The target is the protein Si:dkey-241l7.4, with the sequence: MMFLLRSLLLLSIVFSMEGADEERLRCERGWSGSGSRCFRFFSRSVNWVTAERNCQSLGGNLASVHDQVENDFLLSLVPGSTRCWIGGHDGEQDGQWLWSDGSVYGYTNWCSGEPSGGSEHCLEINWTSNRCWNDQRCSTRMGYLCAKRRVPC

The starting design is a 72-residue helical minibinder: EEEDEEDEDLTEEEREERRERRRKASQSLYRFIQREVKEAEENGEDDPDLEPFKDMSYEEFKKTWYRAVRNN

In silico complex, binder last:
Amino acid sequence: MMFLLRSLLLLSIVFSMEGADEERLRCERGWSGSGSRCFRFFSRSVNWVTAERNCQSLGGNLASVHDQVENDFLLSLVPGSTRCWIGGHDGEQDGQWLWSDGSVYGYTNWCSGEPSGGSEHCLEINWTSNRCWNDQRCSTRMGYLCAKRRVPC
Amino acid sequence: EEEDEEDEDLTEEEREERRERRRKASQSLYRFIQREVKEAEENGEDDPDLEPFKDMSYEEFKKTWYRAVRNN
Repeated sequence: MMFLLRSLLLLSIVFSMEGADEERLRCERGWSGSGSRCFRFFSRSVNWVTAERNCQSLGGNLASVHDQVENDFLLSLVPGSTRCWIGGHDGEQDGQWLWSDGSVYGYTNWCSGEPSGGSEHCLEINWTSNRCWNDQRCSTRMGYLCAKRRVPC
Repeated sequence: EEEDEEDEDLTEEEREERRERRRKASQSLYRFIQREVKEAEENGEDDPDLEPFKDMSYEEFKKTWYRAVRNN
């Protein structure tokens, strides 16, 4: 009797843990979930370096983008024509774009004629009416998108 | 390839690759910022946002400014 009840309880716990694990991984208030990550737009205008530090203070980085679905989701968080930093830069080596979060750089959505190079080493989205990517001087001030992993509740 | 959405399923090798990429991202960002500091000094520009980095070592950068990989 005792072992049967323990076995049934363990089985119930395992099923509950599987469902609860999915439900326990959430985004904090003010963050919007997509896939395994949570995202948030901040309207304060700051330079790229400050934006990255602000995201890190919240447990994340400036957002990286890995496919069209993710790109469209990020744009849904950005008001109208607002300029927005994300985590791309080529500041160590010109033309070698990296994400500040260390994820693999592959997917791109550059506006026609971009990146233009020169002294523009930081990546903004929502550029032009096409809402595509632009390289920009990192000292430029604009809003920004942070990304971080989902957390246990 | 992009990081797997199901991180708890990563092998130890995949976790190690993620840690290495994040370490390299930290190093790259530090070198980028140091390049900006050097260029501003060479051009005679005073940029208050770069001032904290002028005398910052990489070890100090990691401890105080850039958090290395916090997850596995």

The site combines a target helix, carrying Trp48, Val49, Glu52, Arg53 and Gln56, with several neighboring loops. The binder's second helix lays Leu29, Phe32 and Ile33 over the nonpolar patch around target Trp48 and Val49, while its Arg31 and Arg35 pair with target Glu92 and Asp94. The third helix reaches target Asn47, Val49 and Arg141, and the fourth lies against target Glu52, Arg53, Gln56 and Ser100.

None of these binders has been made or tested; all structures and effects on binding are predictions. Each variant is built on and compared with the baseline, the best design up to that point.

## Variant 1: positions 25, 33 and 67

Ala25→Ile + Ile33→Val + Arg67→Tyr is computed to be strongly unfavorable. Binder Ala25 only grazes the target loop at Trp99, Ser100 and Gly102, whereas isoleucine presses against Gly102. Binder Val33 still meets target Val49, and Tyr67 gives up arginine's faint contact with target Gln56. The binder shifts, and its Arg21 leaves target Val104. Crowding at position 25 is a plausible cause, though the mutations are not separated.

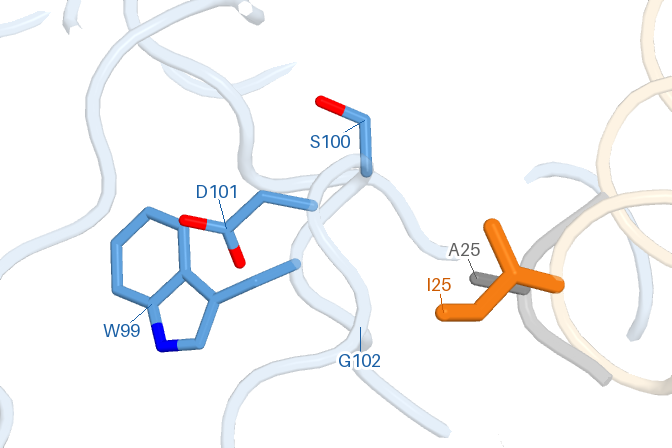
Ala25→Ile beside target Trp99, Ser100 and Gly102, with the old side chain in gray, the new one in orange and target residues in blue. The close-ups each come from a single predicted structure, whose polar contacts are dashed; the text counts only contacts that most of the models share.

## Variant 2: positions 33, 49 and 67

An unfavorable effect is computed for Ile33→Val + Asp49→Leu + Arg67→Ala. Binder Asp49 forms a hydrogen bond with target Asn47 and a salt bridge with target Arg141. Leucine's side chain can do neither, and rests on target Val46, Asn47 and Thr50 as the binder moves. Losing those polar interactions may contribute, but so may the smaller Val33 against target Val49, or the loss of Arg67's light contact with target Gln56.

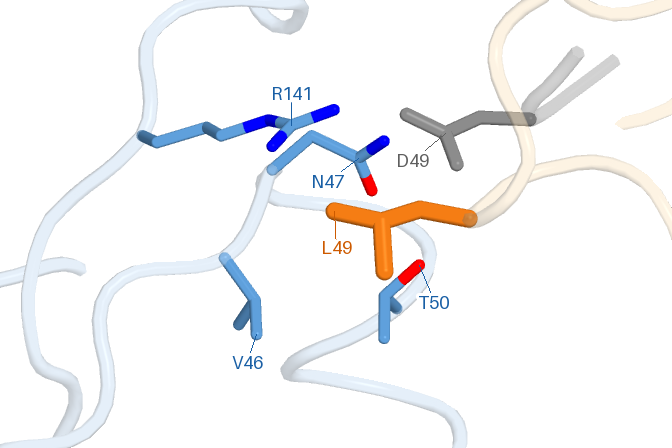
Asp49→Leu among target Val46, Asn47, Thr50 and Arg141.

## Variant 3: positions 7, 31 and 36

Together, Asp7→Glu + Arg31→Leu + Glu36→Pro are computed to be highly unfavorable. Binder position 7 loses its salt bridge to target Arg149, and Leu31 stays against target Glu92 without pairing with its charge. Binder Glu36 has no stable target contact to lose, but proline lacks the backbone hydrogen that a helix needs, so it may distort the second helix.

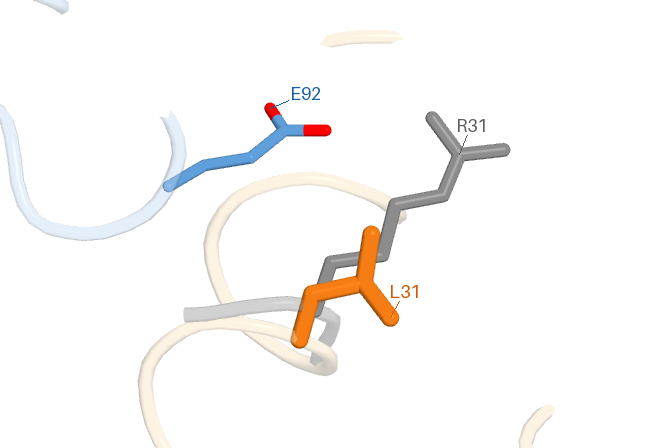
Arg31→Leu next to target Glu92.

## Variant 4: position 7

On its own, Asp7→Thr is computed to be roughly neutral and is not retained. The salt bridge to target Arg149 disappears, and threonine finds no lasting partner. This pairing therefore seems to add little, as is common for exposed salt bridges, which points to position 31 or 36 as the likelier source of the previous penalty.

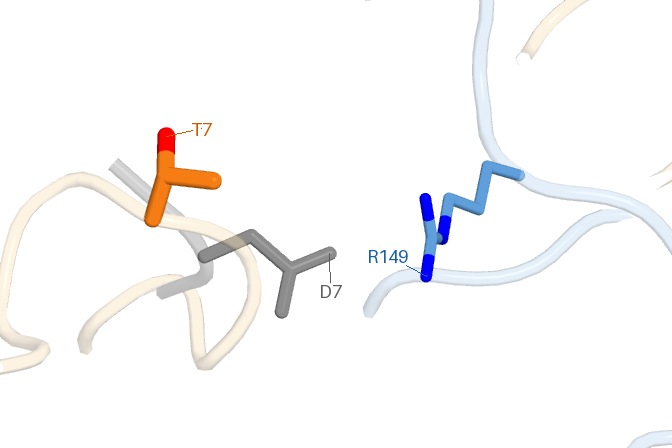
Asp7→Thr shown with target Arg149.

## Variant 5: position 32

Phe32→Leu is computed to be favorable and enters the baseline. Phenylalanine spans target Trp48, His89, Gly91, His121, Cys122 and Cys138, while leucine keeps to Trp48, His89 and Gly91. Its neighbors take up the vacated surface: binder Arg35 now lies against target His121 and hydrogen-bonds to it, and binder Glu36 reaches target Cys138. The smaller hydrophobic side chain probably lets the helix seat better, even though binder Ser28 loses its hydrogen bond to target Glu92.

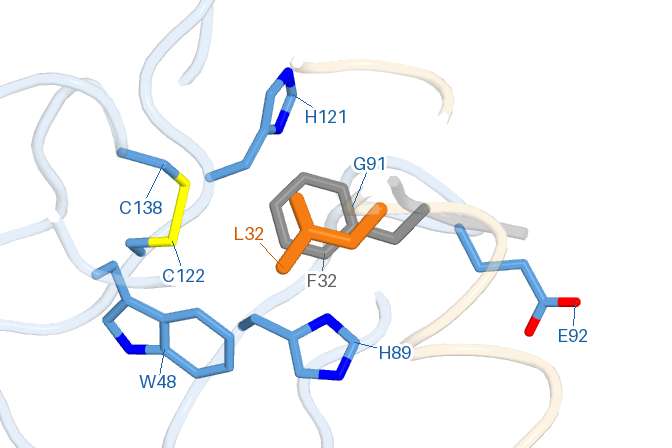
Phe32→Leu amid target Trp48, His89, Gly91, His121, Cys122 and Cys138.

## Variant 6: position 35

For Arg35→Gln the computed effect is negligible, and the baseline keeps arginine. Glutamine merely brushes target Gly91 and His121, giving up the hydrogen bonds to both and the salt bridge to target Asp94. The contacts do not explain why this costs so little.

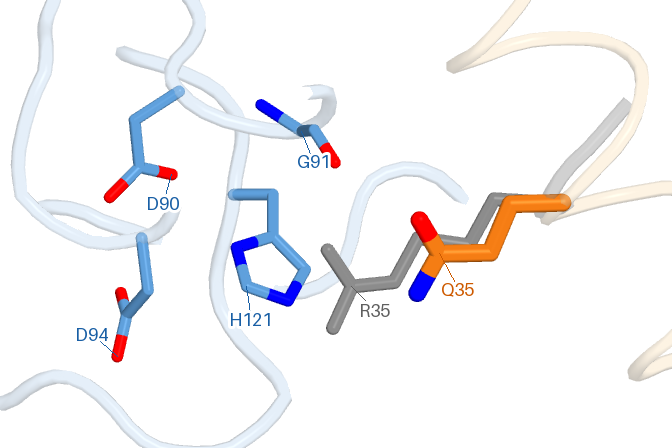
Arg35→Gln near target Gly91, Asp94 and His121.

## Variant 7: positions 25, 49 and 53

Ala25→Gln + Asp49→Gln + Phe53→Asp is computed to be markedly unfavorable. The new contacts look attractive: binder Gln25 hydrogen-bonds to the backbone of target Trp99, Gln49 bonds to target Asn47, and Asp53 pairs with target Arg53. However, the salt bridge from position 49 to target Arg141 is gone, as is the aromatic ring against target Arg53. Polar groups must shed water to enter an interface, and the new bonds may not repay that cost. Extra bulk at position 25 is again a suspect.

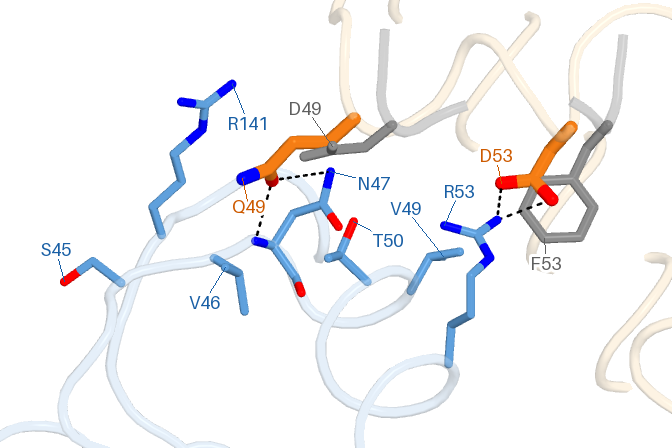
Asp49→Gln + Phe53→Asp with target Val46, Asn47, Thr50, Arg53 and Arg141.

## Variant 8: positions 18, 32 and 36

The combination Arg18→Tyr + Leu32→Gly + Glu36→Trp is computed to be unfavorable. Glycine removes the binder side chain that covers target Trp48 and His89, and it tends to loosen helices. Binder Trp36 spreads from target Cys138 onto Val49, Gly91, His121 and Cys122, while Tyr18 only skims target Arg149. The binder repositions, and its Arg21 and Arg35 lose hydrogen bonds to target Gly102 and His121, respectively. Bulk at position 36 apparently does not replace leucine at 32.

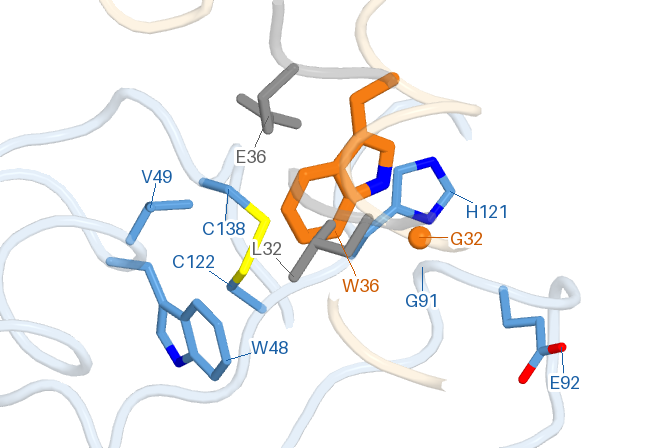
Leu32→Gly + Glu36→Trp facing target Trp48, Val49, Gly91, His121 and Cys138.

## Variant 9: positions 24, 36 and 71

A strongly unfavorable result is computed for Lys24→Ala + Glu36→Pro + Asn71→Glu. In the baseline, binder Lys24 pairs with target Glu92 and leans on target Leu98, Glu36 meets target Cys138, and Asn71 lies near target Gly59. The variant cannot be placed reliably on the target, so its contacts are unknown. Pro36 is shared with variant 3, which is consistent with helix disruption but does not prove it.

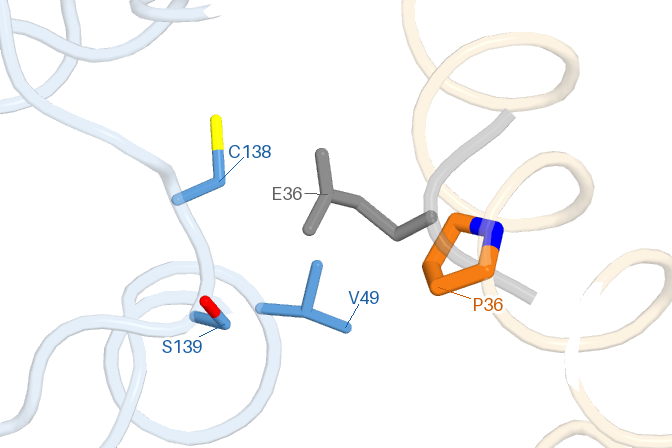
Glu36→Pro with target Val49, Cys138 and Ser139.

## Variant 10: position 6

Glu6→Asn is computed to make essentially no difference and is not carried forward. Neither side chain engages the target consistently. As with position 7, this suggests that the binder's first helix is peripheral to the interface.

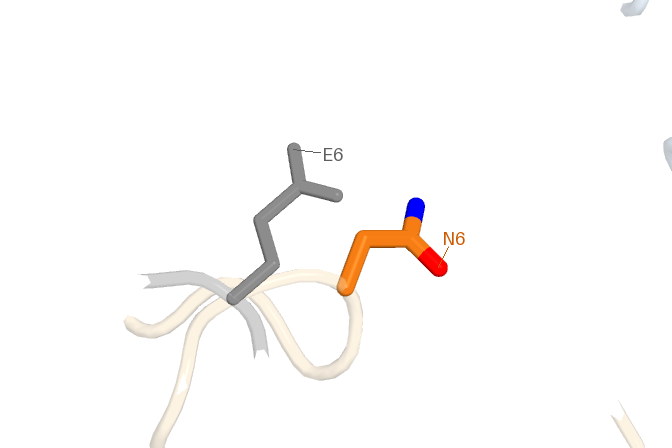
Glu6→Asn, with the old binder overlaid on the new pose and no target residue near enough to draw.

## Variant 11: positions 29, 36 and 68

Leu29→His + Glu36→Arg + Ala68→His is computed to be very unfavorable. The original binder residues rest on target Trp48, Cys138 and Gln56, respectively. No dependable arrangement emerges for the variant, so any explanation is tentative. Polar histidine may cover target Trp48 poorly or crowd the space alanine fills, and arginine brings positive charge toward a target loop that already carries Arg137 and Arg141.

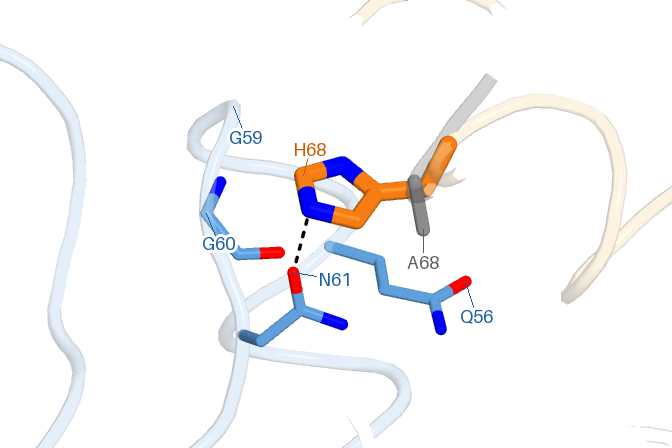
Ala68→His beside target Gln56, Gly59, Gly60 and Asn61.

## Variant 12: positions 50, 53 and 65

With Leu50→Met + Phe53→Gln + Trp65→Arg, the computed change is unfavorable. Binder Met50 and Gln53 keep their predecessors' partners, target Val49 and Arg53. The clearest difference is at binder position 65, where tryptophan covers target Glu52, Gln56 and Ser100 but arginine retains only Gln56. Replacing broad, rigid rings with flexible polar chains probably loosens the packing along the target helix.

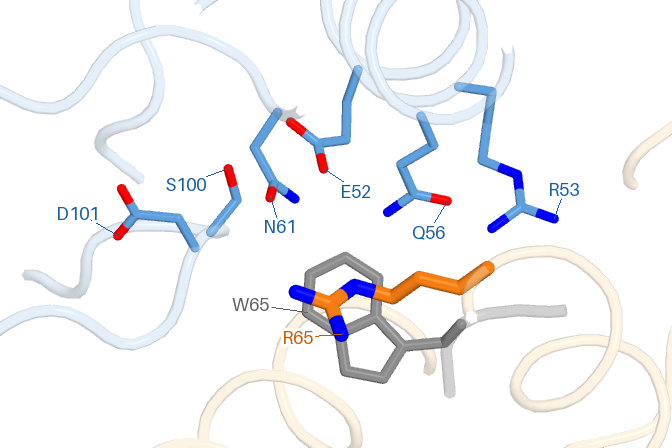
Trp65→Arg opposite target Glu52, Arg53, Gln56 and Ser100.

## Variant 13: positions 28, 49 and 61

Ser28→Ala + Asp49→Asn + Phe61→Tyr is computed to be favorable, and all three join Leu32 in the baseline. Binder Phe61 has no persistent target contact, whereas tyrosine's hydroxyl allows a hydrogen bond to target Gln56. Binder Ala28 stays against target Glu92 and suits a helix better than serine. Binder Asn49 remains on target Thr50 without the salt bridge to Arg141, so a charge is not essential there. Binder Leu29 also extends onto target Glu52 and Ser100. No single mutation can be credited.

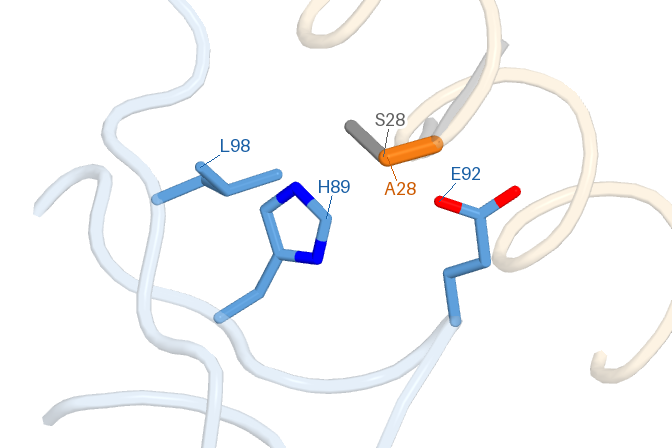
Ser28→Ala near target His89, Glu92 and Leu98.

## Variant 14: positions 52, 53 and 64

A favorable effect is computed for Pro52→Ile + Phe53→Tyr + Thr64→Ile, which becomes the baseline. The partners are unchanged: binder Ile52 lies on target Arg53, Tyr53 on target Val49 and Arg53, and Ile64 only lightly on target Gln56. The contacts thus leave the gain unexplained. Removing proline may steady the third helix, or the larger side chains may fit the same surface more closely.

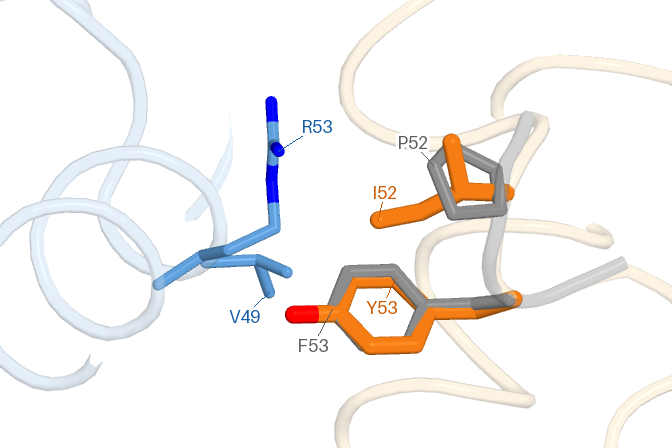
Pro52→Ile + Phe53→Tyr against target Val49 and Arg53.

## Variant 15: positions 1, 4 and 65

Glu1→Leu + Asp4→Ala + Trp65→Val is computed to be unfavorable. The two acidic binder residues have only glancing contacts to lose, chiefly with target Arg149. Binder Trp65, by contrast, hydrogen-bonds to the backbone of target Ser100 and covers Asp101 and Gly102, a loop that valine does not reach. Binder Tyr61 also loses its bond to target Gln56, and Tyr53 leaves target Arg53. Read alongside variant 12, this makes the missing tryptophan the likeliest cause.

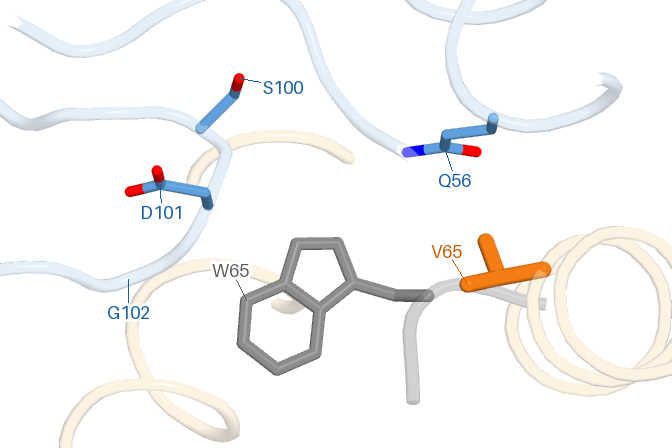
Trp65→Val with target Gln56, Ser100, Asp101 and Gly102.

## Variant 16: positions 28, 35 and 72

The computed outcome of Ala28→Val + Arg35→Lys + Asn72→Trp is unfavorable. Binder Asn72 hydrogen-bonds to target Asn61 and the backbone of Arg149; tryptophan exchanges these bonds for packing against target Arg37, Asp101 and Arg149. Binder Lys35 lacks arginine's bond to target Gly91. Binder Val28 gains contact with target His89 and Leu98, but its neighbors Arg31 and Leu32 lose packing on target Glu92 and Gly91. The branched side chain may act as a wedge, although the lost hydrogen bonds could also be responsible.

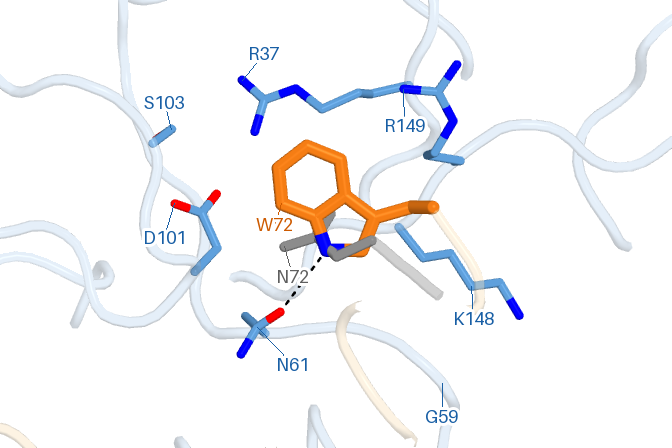
Asn72→Trp among target Arg37, Asn61, Asp101, Lys148 and Arg149.

## The resulting design and the target's preferences

The best design overall is variant 14: EEEDEEDEDLTEEEREERRERRRKASQALYRLIQREVKEAEENGEDDPNLEIYKDMSYEEYKKIWYRAVRNN

It carries Ser28→Ala + Phe32→Leu + Asp49→Asn + Pro52→Ile + Phe53→Tyr + Phe61→Tyr + Thr64→Ile. It is computed to be far more favorable than the starting design, and its interface is predicted with confidence.

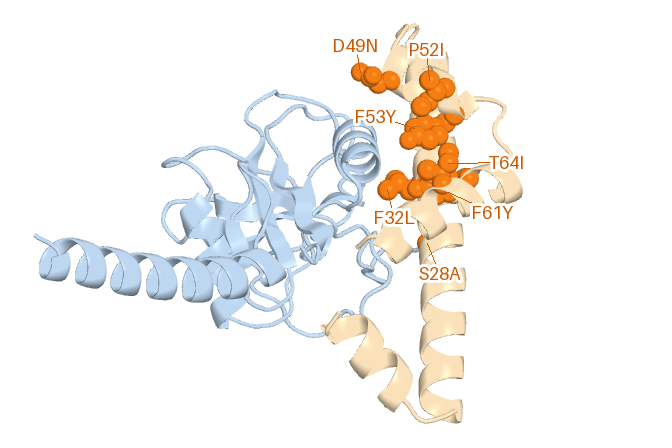
The whole final complex, with the target in pale blue, the binder in pale orange and side chains that differ from the start as orange spheres.

The predictions favor an aliphatic core on the binder's second helix, with Leu29 and Leu32 on target Trp48 and Ile33 on target Val49. Leucine in place of phenylalanine at 32 is the only gain traced to a single mutation, so the other preferences are less certain. Small residues appear to suit binder positions 25 and 28, which face target loops. Around this core, binder Arg21 bonds to the backbone of target Gly102, and binder Arg31, Glu39 and Asp47 pair with target Glu92, Arg137 and Arg141, respectively.

On the third and fourth helices, the predictions favor aromatic side chains: Tyr53, flanked by Ile52, against target Arg53; Tyr61 bonded to target Gln56; and Trp65 on the target loop at Ser100 to Gly102. Asparagine supplies neutral hydrogen bonding at binder positions 49 and 72, while the charges at 6, 7 and 35 seem dispensable.

The changes to avoid, each seen only alongside other mutations, are proline at binder position 36, glycine at 32, histidine at 29, bulk at 25 or 28, and loss of the aromatic ring at 53 or 65.